# Fitting an antibody Fv to a bacterial MIF-family protein

How can one binding surface satisfy charged groups, exposed backbone and nonpolar side chains that lie close together? Covering a hydrophobic patch releases water, but burying a polar neighbor carries a cost unless it finds a partner. That was the problem posed by this site on a macrophage migration inhibitory factor (MIF) family protein from Bacillota.

The target sequence: MPQIIIKGMKKQDIKTISKGLVDELQQIIGCPRDYFTIEAVESAFILDGEEVAGTPFVQVNWFDRGQEVQDKAAMAIDECIRRVGYPQIDVFFLVLEESKYYENGKHY

The starting antibody Fv, with its heavy-chain and light-chain variable domains: VH: QVQLVQSGAEVKKPGASVKVSCKASGYTFTDHDMHWVRQAPGQGLEWMGYISKYRGYTSYHQNFKDRVTMTRDTSISTAYMELSRLRSDDTAVYYCARGGPEDIWTPLMAIWGQGTTVTVSS VL: DIVMSQSPSSLSASVGDRVTITCKSSQSLTGEYAVYILLAWYQQKPGKSPKLLIYWADKLESGVPDRFSGSGSGTDFTLTISSLQPEDFATYYCQQLFSGYTFGQGTKLEIK

Backbone model:
């Protein structure tokens, strides 16, 4: 159940890429499509007191699949976002621990 | 030993409903999706839908979307498929099949129930 | 919906023959970075539940004899039985697990 959190992108652009992104990620990560959640987060970027244009920042919360799978997932995310006109993209992975993740009051 | 045991054969009239059960044993029920597949006499396999381990979401094939409901009772490790407004061409063997876990080893459907024959006749 | 087209629809063969069954998807099942090709093969004998043979296009399920093999990518996939045995006479189905989990129409393999 990978969680994909995207800041610094227009919501419409996220909607545009979402199906194609999940198409690729399910083949990389090996999860059914409905295990992927994508959250579009509205945000403001601040540099030294000024509001500036942001760039896409993507956080992936997941149960670890190793570096090779992670690298392929990062590349797929980068390409999907780049295709809709974002030239600079940051992708970050946060590894979840099963014993610390609770769904409906029960951990994994 | 992992098993899926389905309810017994059913004979129904057109317009009725049928609810097939699939009781799981030998594994943690909530760790796996449950798929439903049917097979009309002399015909191929037809995927109907599943109920996901993830939040119990359901996904149905378009052909059954308006007539099928898939549920589960996790307290008794049992999945259900209910098909309403039955027609004679719904006569088939109905299978449950365990979906894969979040694990990347076995994407789907290695374990199947024995099948439930549903006959729809006037 | 992804349509899965199998060929042939039926075929006759003798024990010891090499048999090839093909399956074609209406869209590619392989992305540039794909690790897993979401395509499976099943064997079904009359009156029995389907049995998983191959997953991820080319991985052999536990307990399945190594005379079975799968191959393919993109839209074109193949199940091969290298030396047909009496117990291999059955109907074979491919299934895509990419979107909608659809099966091919089946290939009936009969004794010659």
């Amino acid at each position: 159940m990978p969680q994909i959190i995207i800041k610094g992108m227009k919501k419409q652009d996220i909607k545009t890429i979402s199906k194609g992104l999940v198409d690729e990620l399910q083949q990389i990560i090996g999860c059914p499509r409905d295990y992927f959640t994508i959250e579009a987060v509205e945000s403001a970027f601040i540099l030294d007191g000024e509001e500036v244009a942001g760039t896409p920042f993507v956080q992936v919360n997941w149960f670890d699949r190793g570096q090779e799978v992670q690298d392929k997932a990062a590349m797929a995310i980068d390409e999907c976002i780049r295709r809709v006109g974002y030239p600079q993209i940051d992708v970050f992975f946060l590894v979840l621990e099963e014993s610390k993740y609770y769904e409906n009051g029960k951990h994994y | 030993q992992v098993q899926l045991v389905q309810s017994g054969a059913e004979v129904k009239k057109p317009g009725a409903s049928v609810k097939v059960s699939c009781k799981a044993s030998g594994y943690t029920f909530t760790d796996h999706d449950m798929h439903w597949v049917r097979q009309a006499p002399g015909q191929g396999l037809e995927w109907m839908g599943y109920i996901s381990k993830y939040r119990g979401y359901t996904s149905y094939h378009q052909n059954f979307k308006d007539r099928v409901t898939m549920t589960r009772d996790t307290s008794i490790s049992t999945a259900y498929m209910e098909l309403s407004r039955l027609r004679s061409d719904d006569t088939a063997v109905y299978y449950c099949a365990r979906g894969g876990p979040e694990d990347i080893w076995t994407p789907l459907m290695a374990i199947w129930g024995q099948g439930t024959t549903v006959t729809v006749s006037s | 919906d992804i349509v899965m087209s199998q060929s042939p629809s039926s075929l006759s063969a003798s024990v010891g023959d090499r048999v090839t069954i093909t399956c074609k998807s209406s869209q590619s099942l392989t992305g540039e970075y794909a690790v897993y090709i979401l395509l499976a093969w099943y064997q079904q004998k009359p009156g029995k539940s389907p049995k998983l043979l191959i997953y991820w296009a080319d991985k052999l399920e536990s307990g399945v004899p190594d005379r079975f093999s799968g191959s393919g990518s993109g839209t074109d996939f193949t199940l091969t039985i290298s030396s047909l045995q009496p117990e291999d006479f059955a109907t074979y189905y491919c299934q895509q697990l990419f979107s909608g989990y659809t099966f091919g129409q089946g290939t009936k393999l009969e004794i010659k």

Every structure here, and the effect of every substitution, was inferred from computed predictions rather than measured. Numbering runs sequentially along each chain and follows no antibody convention. Each round began from the running best, initially the starting design.

## Round 1: Light-chain Tyr36→Ser

In CDR-L1, light-chain Tyr36 lay across the target from Gln27 to Gly30, with a backbone-to-backbone hydrogen bond to Gln27. Replacing it with serine brought a large predicted loss.

The variant could not be placed reliably on the target, so its contacts were unknown. Serine was perhaps too small to cover this stretch and steady the loop.

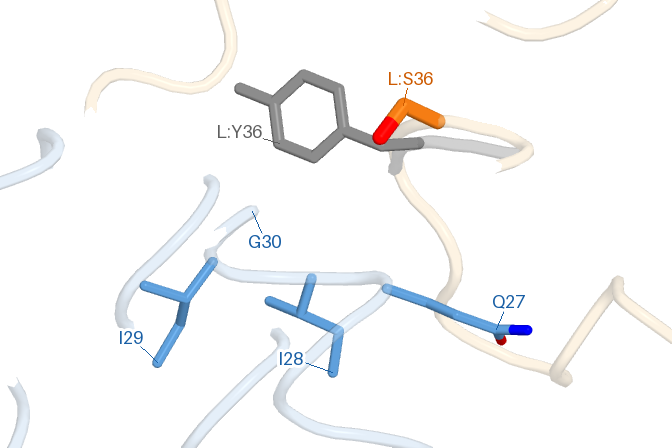
Light-chain Tyr36→Ser, with the old side chain in gray, the new one in orange, and target Gln27, Ile28, Ile29 and Gly30 in blue. Only one of the repeated predictions is pictured each time, with dashes for its possible hydrogen bonds; the description keeps to bonds found in a majority of the models.

## Round 2: Light-chain Glu32→Lys

In the same loop, light-chain Glu32 sat close to target Glu79. Lysine here was computed to be favorable, and the variant became the running best.

The new side chain formed a salt bridge with Glu79. The likely explanation was that repulsion between two carboxylates had given way to attraction.

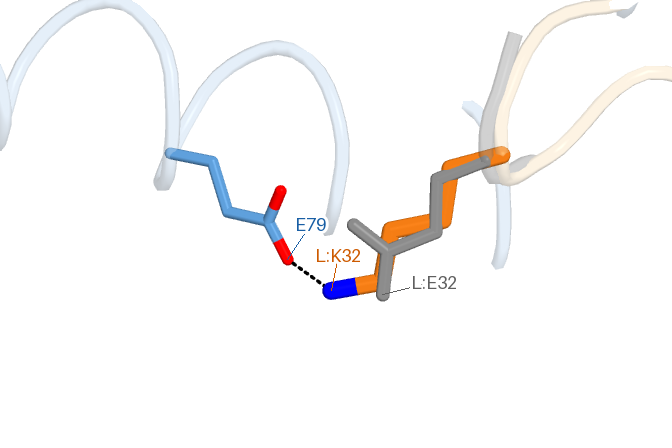
Light-chain Glu32→Lys beside target Glu79.

## Round 3: Heavy-chain His32→Ala

Heavy-chain His32, in CDR-H1, had no consistent contact with the target. Trimming it to alanine left the prediction essentially unchanged, and the running best stood. Alanine found no partner either, suggesting that the ring had contributed little.

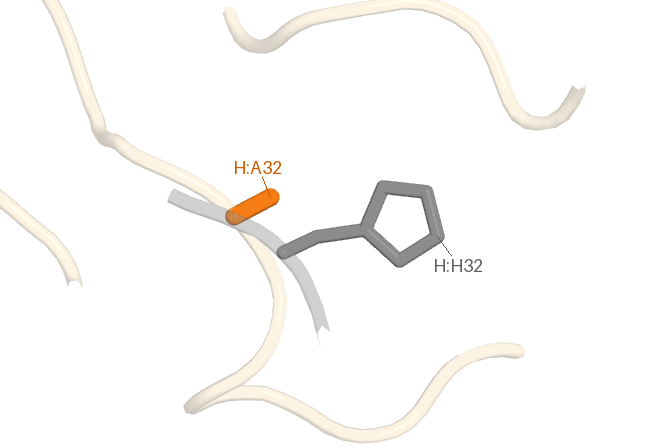
Heavy-chain His32→Ala, with no target residue near enough to draw.

## Round 4: Heavy-chain Trp105→Tyr

Heavy-chain Trp105, in CDR-H3, rested against target Cys31 and Arg65. Tyrosine was computed to be about neutral and was not kept.

The smaller ring made no lasting contact with the target. The contacts alone did not explain why this cost so little.

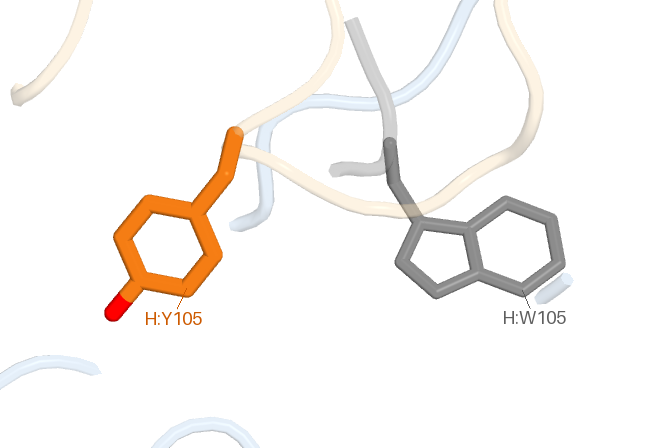
Heavy-chain Trp105→Tyr, with the old binder overlaid on the new pose and no target residue in range.

## Round 5: Heavy-chain Asp33→Lys + light-chain Thr30→Ser + light-chain Val35→Ala

Heavy-chain Asp33, in CDR-H1, touched and hydrogen-bonded to target Tyr35. In CDR-L1, Thr30 grazed target Gln27, while Val35 paired with that residue's backbone and leaned on target Ile28 and Lys72. The combination was computed to be strongly unfavorable.

No dependable complex emerged. Lysine could not accept a hydrogen bond through its side chain, and alanine offered less nonpolar surface than valine. Either might have mattered, but the three effects could not be separated.

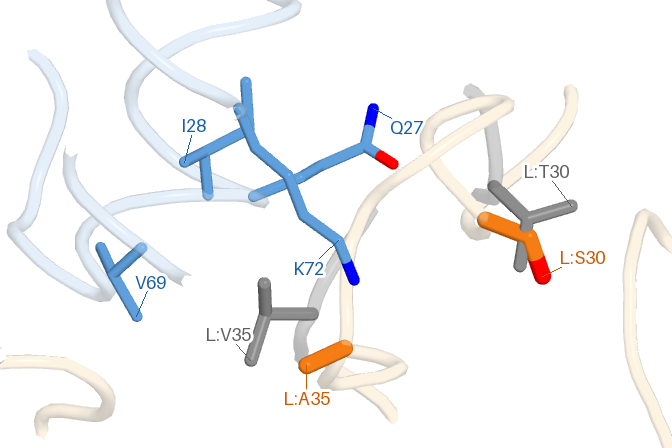
Light-chain Val35→Ala + Thr30→Ser, with target Gln27, Ile28, Val69 and Lys72.

## Round 6: Heavy-chain Arg55→Asn

Heavy-chain Arg55, in CDR-H2, used its backbone to hydrogen-bond to target Glu103. Asparagine produced neither a predicted gain nor a loss, so arginine stayed.

Asparagine touched and hydrogen-bonded to the same glutamate. Elsewhere, heavy-chain Ser52 gained a bond to target Tyr35, while light-chain Ala34 left target Gln27. These shifts may have roughly balanced.

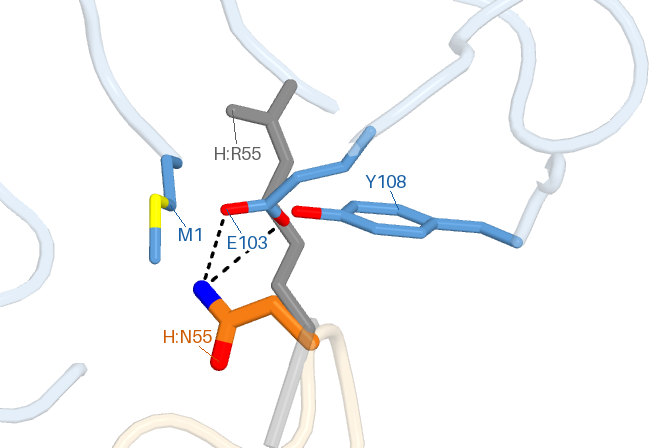
Heavy-chain Arg55→Asn near target Met1, Glu103 and Tyr108, with the old binder overlaid on the new pose.

## Round 7: Heavy-chain Ser52→Leu

In the running best, heavy-chain Ser52 of CDR-H2 only brushed target Tyr35. Leucine gave a large predicted gain and was carried forward.

It nestled against target Pro32, Asp34 and Tyr35, and heavy-chain Tyr50 now reached that proline too. The larger, nonpolar side chain probably filled space that serine had left open beside the proline and tyrosine rings.

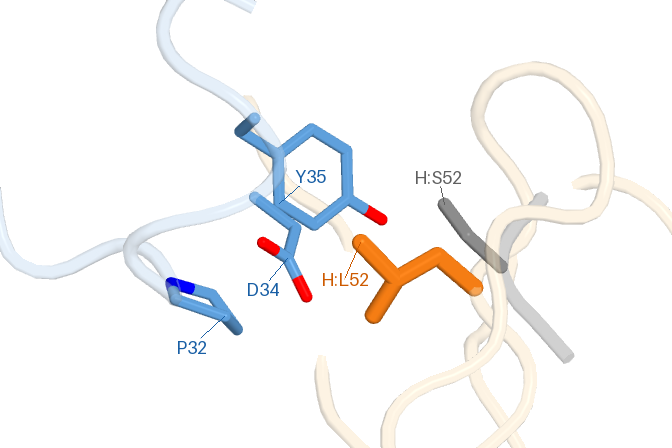
Heavy-chain Ser52→Leu with target Pro32, Asp34 and Tyr35.

## Round 8: Light-chain Ser99→Thr

Light-chain Ser99, in CDR-L3, had no regular partner on the target. With threonine the prediction stayed about level, and serine was retained.

Threonine also remained out of contact. Light-chain Tyr33 and Phe98 picked up some packing, while heavy-chain Glu102 lost its contact with target Cys31 and its backbone bond to target Arg65, apparently to little net effect.

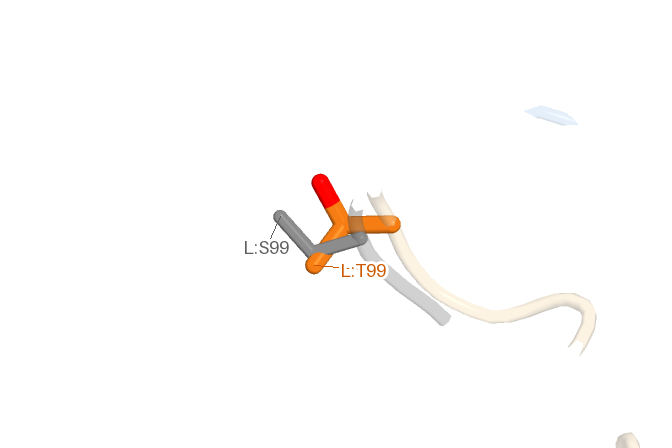
Light-chain Ser99→Thr, with no target residue close enough to show.

## Round 9: Heavy-chain His32→Ala

This substitution returned with heavy-chain Leu52 now in place, and the histidine still lacked a stable target contact. It was again computed to be neutral and was not adopted.

Alanine did not engage the target, but other contacts shifted. Heavy-chain Lys53, Trp105 and Pro107 reached target Tyr108, Phe63 and Pro32, respectively, while heavy-chain Glu102 released target Met1 and Cys31. It looked like an even trade.

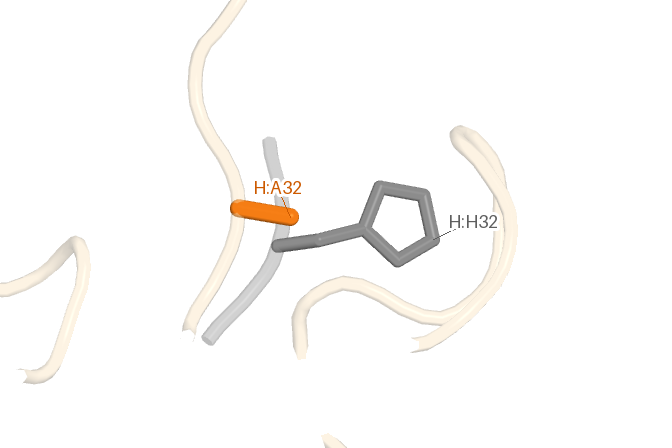
Heavy-chain His32→Ala, with no target residue within drawing distance.

## Round 10: Heavy-chain Tyr50→Leu + heavy-chain Glu102→Asp + light-chain Leu29→Ser

Heavy-chain Tyr50, in CDR-H2, lay against target Pro32 and hydrogen-bonded to target Asp34. Glu102, in CDR-H3, touched target Met1, Cys31 and Tyr35, bonded to the Met1 backbone and formed a salt bridge with target Arg65. Light-chain Leu29 bonded through its backbone to target Gln27. Together, the substitutions caused a large predicted loss.

Light-chain Ser29 kept the backbone bond, but heavy-chain Leu50 scarcely reached target Asp34, and heavy-chain Asp102 held no steady contact. The missing hydroxyl and the shorter acid were plausible causes, though neither was tested alone.

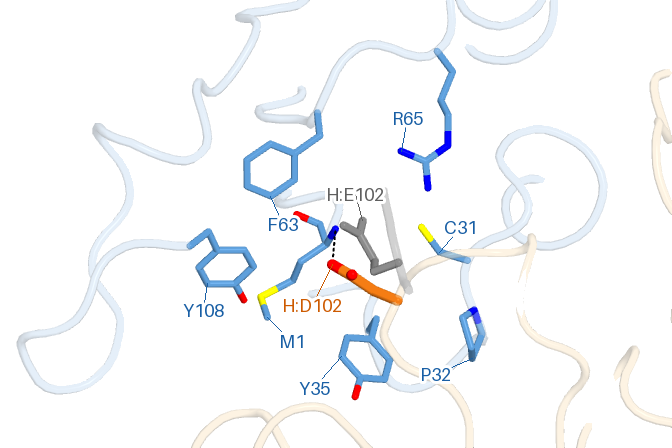
Heavy-chain Glu102→Asp among target residues including Met1, Cys31, Tyr35 and Arg65.

## Round 11: Heavy-chain His32→Ala + heavy-chain Gly99→Pro + light-chain Lys59→Thr

These residues sat in CDR-H1, CDR-H3 and CDR-L2, respectively, and none touched the target consistently. The set was computed to be favorable, and all three entered the running best.

The replacements made no steady contacts either. However, heavy-chain Asp103 gained a salt bridge with target Arg65, and heavy-chain Trp105 and Lys53 met target Met1 and Tyr108. Heavy-chain Glu102 withdrew from target Met1 and Cys31.

Proline restricts a backbone that glycine leaves flexible, so it may have settled CDR-H3 into a useful shape. Alanine alone had been neutral, but no single substitution could be credited.

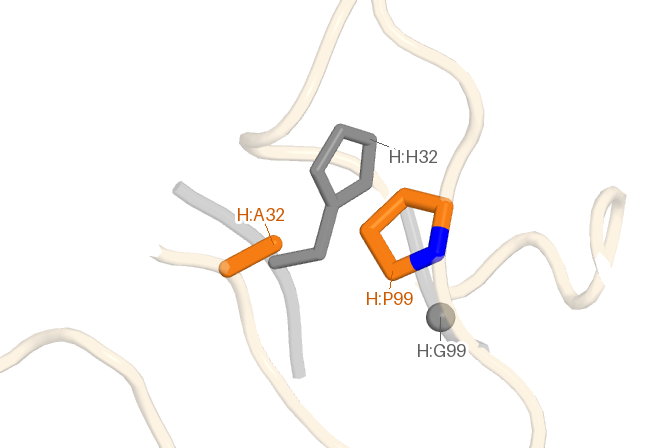
Heavy-chain His32→Ala + Gly99→Pro, with no target residue near enough to appear.

## Round 12: Heavy-chain Leu52→Ser + heavy-chain Asp103→Ser + light-chain Phe98→Leu

Heavy-chain Leu52 covered target Pro32, Asp34 and Tyr35, and heavy-chain Asp103 paired with target Arg65. Light-chain Phe98, in CDR-L3, lay on target Asp23, Gln26 and Gln27. The predicted loss from changing all three was large.

In the heavy chain, Ser52 offered only a hydrogen bond to target Asp34, and Ser103 had no partner. Light-chain Leu98 kept a backbone bond to target Gln26 but lost Gln27. Given round 7, removing heavy-chain Leu52 probably explained at least part of the decline.

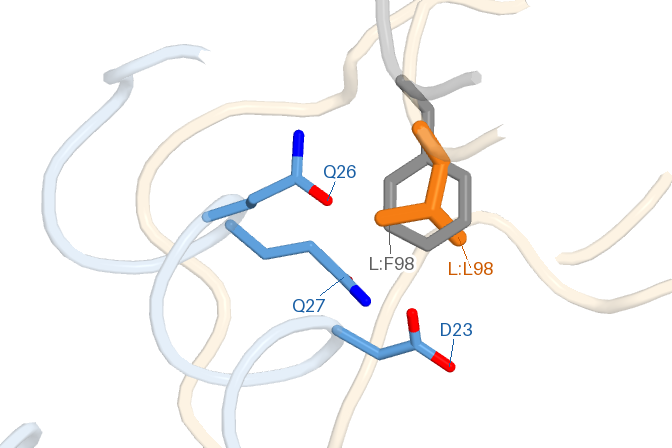
Light-chain Phe98→Leu with target Asp23, Gln26 and Gln27.

## Round 13: Heavy-chain Asp33→Pro

Heavy-chain Asp33 still rested against target Tyr35 and hydrogen-bonded to it. Proline was computed to be unfavorable.

It only skimmed target Pro32 and Tyr35, and the salt bridge from heavy-chain Asp103 to target Arg65 disappeared. Losing the hydrogen-bond acceptor was a likely cause, although proline might also have disturbed the surrounding loops.

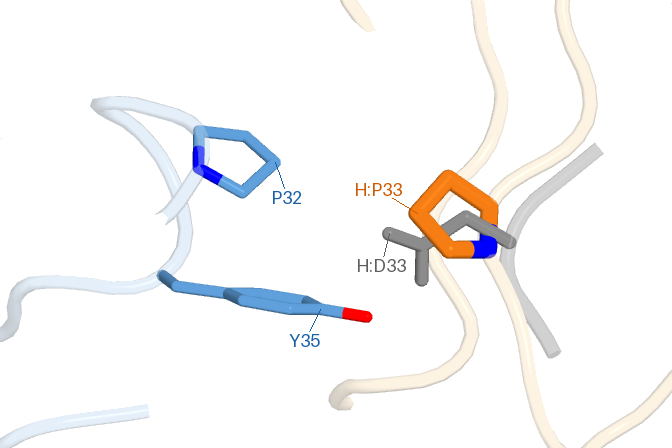
Heavy-chain Asp33→Pro beside target Pro32 and Tyr35.

## Round 14: Heavy-chain Tyr54→Pro

Heavy-chain Tyr54, in CDR-H2, contacted target Met1, Tyr35 and Thr37. Proline made no appreciable difference to the prediction, leaving the running best in place.

It still touched target Met1 and Tyr35. Heavy-chain Arg55 gained a bond to the backbone of target Asp34, and heavy-chain Arg72 a salt bridge with target Glu103. These possibly offset packing lost elsewhere, including on target Pro32.

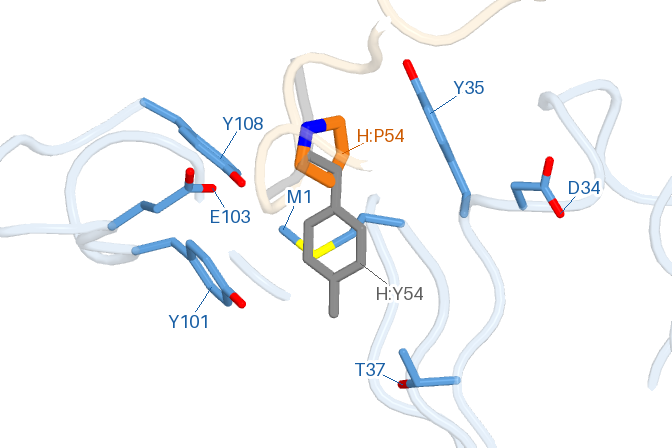
Heavy-chain Tyr54→Pro with target residues including Met1, Tyr35, Thr37 and Glu103.

## Round 15: Light-chain Tyr36→His

Light-chain Tyr36 now covered target Ile28, Ile29 and Gly30, still pairing backbones with Gln27. Histidine was computed to be roughly equivalent and was not taken forward.

It preserved the backbone bond, while its packing moved to target Gln27. Set beside the serine result, this suggested that a ring could support the loop without reproducing every tyrosine contact.

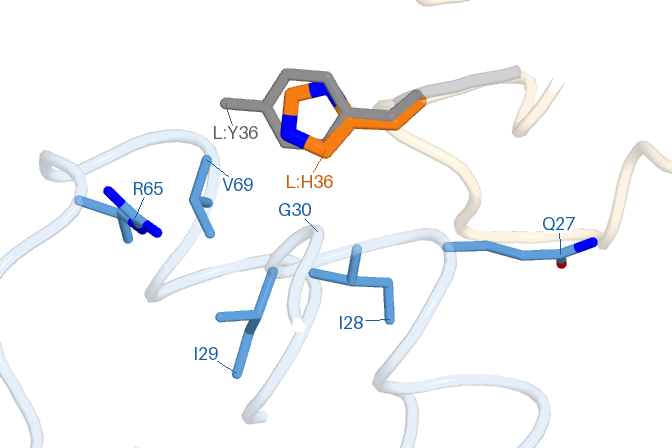
Light-chain Tyr36→His with target Gln27 through Gly30, Arg65 and Val69.

## Round 16: Heavy-chain Tyr54→Asn + heavy-chain Arg55→Gln + light-chain Tyr36→Met

Heavy-chain Tyr54 touched target Met1, Tyr35 and Thr37, and the backbone of heavy-chain Arg55 bonded to target Glu103. Light-chain Tyr36 bonded to target Gln27 and spanned Ile28 to Gly30. The result was a predicted loss.

Both backbone bonds survived, and heavy-chain Gln55 added packing against target Glu103. Yet heavy-chain Asn54 missed target Thr37, and light-chain Met36 missed target Ile28. Removing two aromatic rings at once may have thinned the interface, but the blame could not be assigned.

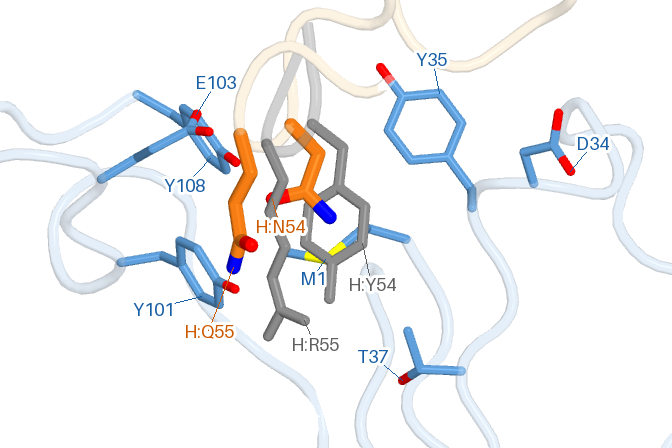
Heavy-chain Tyr54→Asn + Arg55→Gln near target residues including Met1, Tyr35, Thr37 and Glu103.

## Round 17: Heavy-chain Leu52→Ile + heavy-chain Pro107→Leu + light-chain Phe98→Tyr

Heavy-chain Leu52 sat on target Pro32, Asp34 and Tyr35, and Pro107 of CDR-H3 on target Cys31 and Pro32. Light-chain Phe98 met target Asp23, Gln26 and Gln27. This trio was computed to be unfavorable.

Heavy-chain Leu107 kept the proline's contacts, but heavy-chain Ile52 lost target Pro32. Light-chain Tyr98 stopped packing against target Gln26 while keeping its backbone bond, and the heavy-chain Asp103 salt bridge vanished. Isoleucine branches nearer the backbone than leucine and may have fitted less well, though its effect was not isolated.

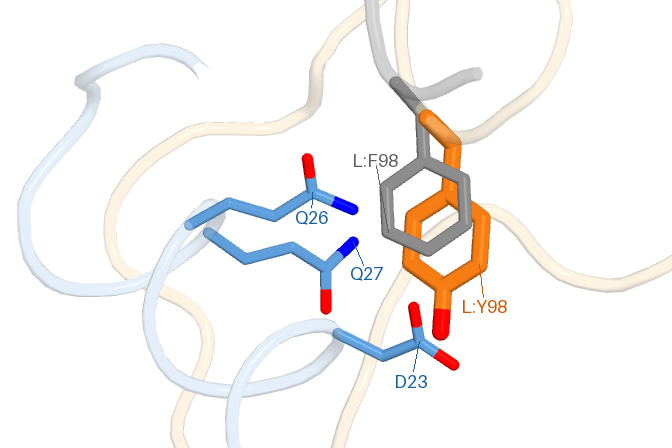
Light-chain Phe98→Tyr with target Asp23, Gln26 and Gln27.

## The overall best design

The round 11 variant ranked highest, with a large predicted gain over the start. It carried heavy-chain His32→Ala + Ser52→Leu + Gly99→Pro and light-chain Glu32→Lys + Lys59→Thr.

Its sequence: VH: QVQLVQSGAEVKKPGASVKVSCKASGYTFTDADMHWVRQAPGQGLEWMGYILKYRGYTSYHQNFKDRVTMTRDTSISTAYMELSRLRSDDTAVYYCARPGPEDIWTPLMAIWGQGTTVTVSS VL: DIVMSQSPSSLSASVGDRVTITCKSSQSLTGKYAVYILLAWYQQKPGKSPKLLIYWADTLESGVPDRFSGSGSGTDFTLTISSLQPEDFATYYCQQLFSGYTFGQGTKLEIK

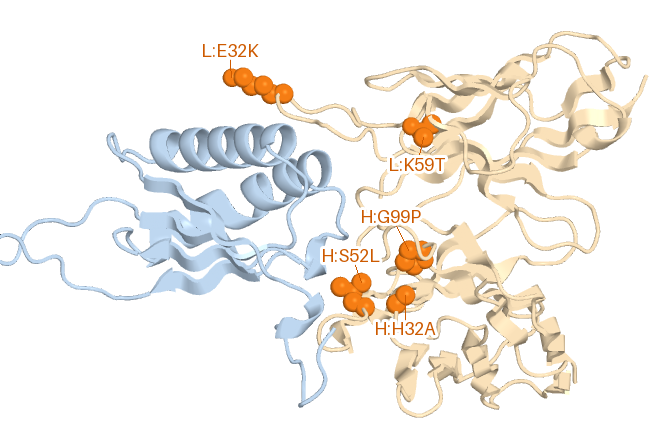
The whole final complex, with the target in pale blue, the binder in pale orange and side chains that differ from the start as orange spheres.

## What this target wants from a binder

The predictions most clearly favored leucine at heavy-chain position 52, against target Pro32, Asp34 and Tyr35, and a positive charge at light-chain position 32, opposite target Glu79. Around the leucine, they favored hydrogen-bonding partners: heavy-chain Asp33 for target Tyr35 and, on less direct evidence, heavy-chain Tyr50 for target Asp34.

The modelled light chain held target Gln26 and Gln27 through backbone bonds, with packing from light-chain Val35 and Phe98 and a ring, tyrosine or histidine, at light-chain position 36. The favored CDR-H3 arrangement placed heavy-chain Asp103 against target Arg65 and spread heavy-chain Trp105 across target Met1 and nearby aromatic rings, although it arose from combined substitutions. Heavy-chain positions 54 and 55 each tolerated the single substitution tried.

The predictions argued against an acid facing target Glu79, serine at heavy-chain position 52 or light-chain position 36, and proline at heavy-chain position 33. They also disfavored every combination that replaced several contacting residues at once, even where some replacements looked conservative.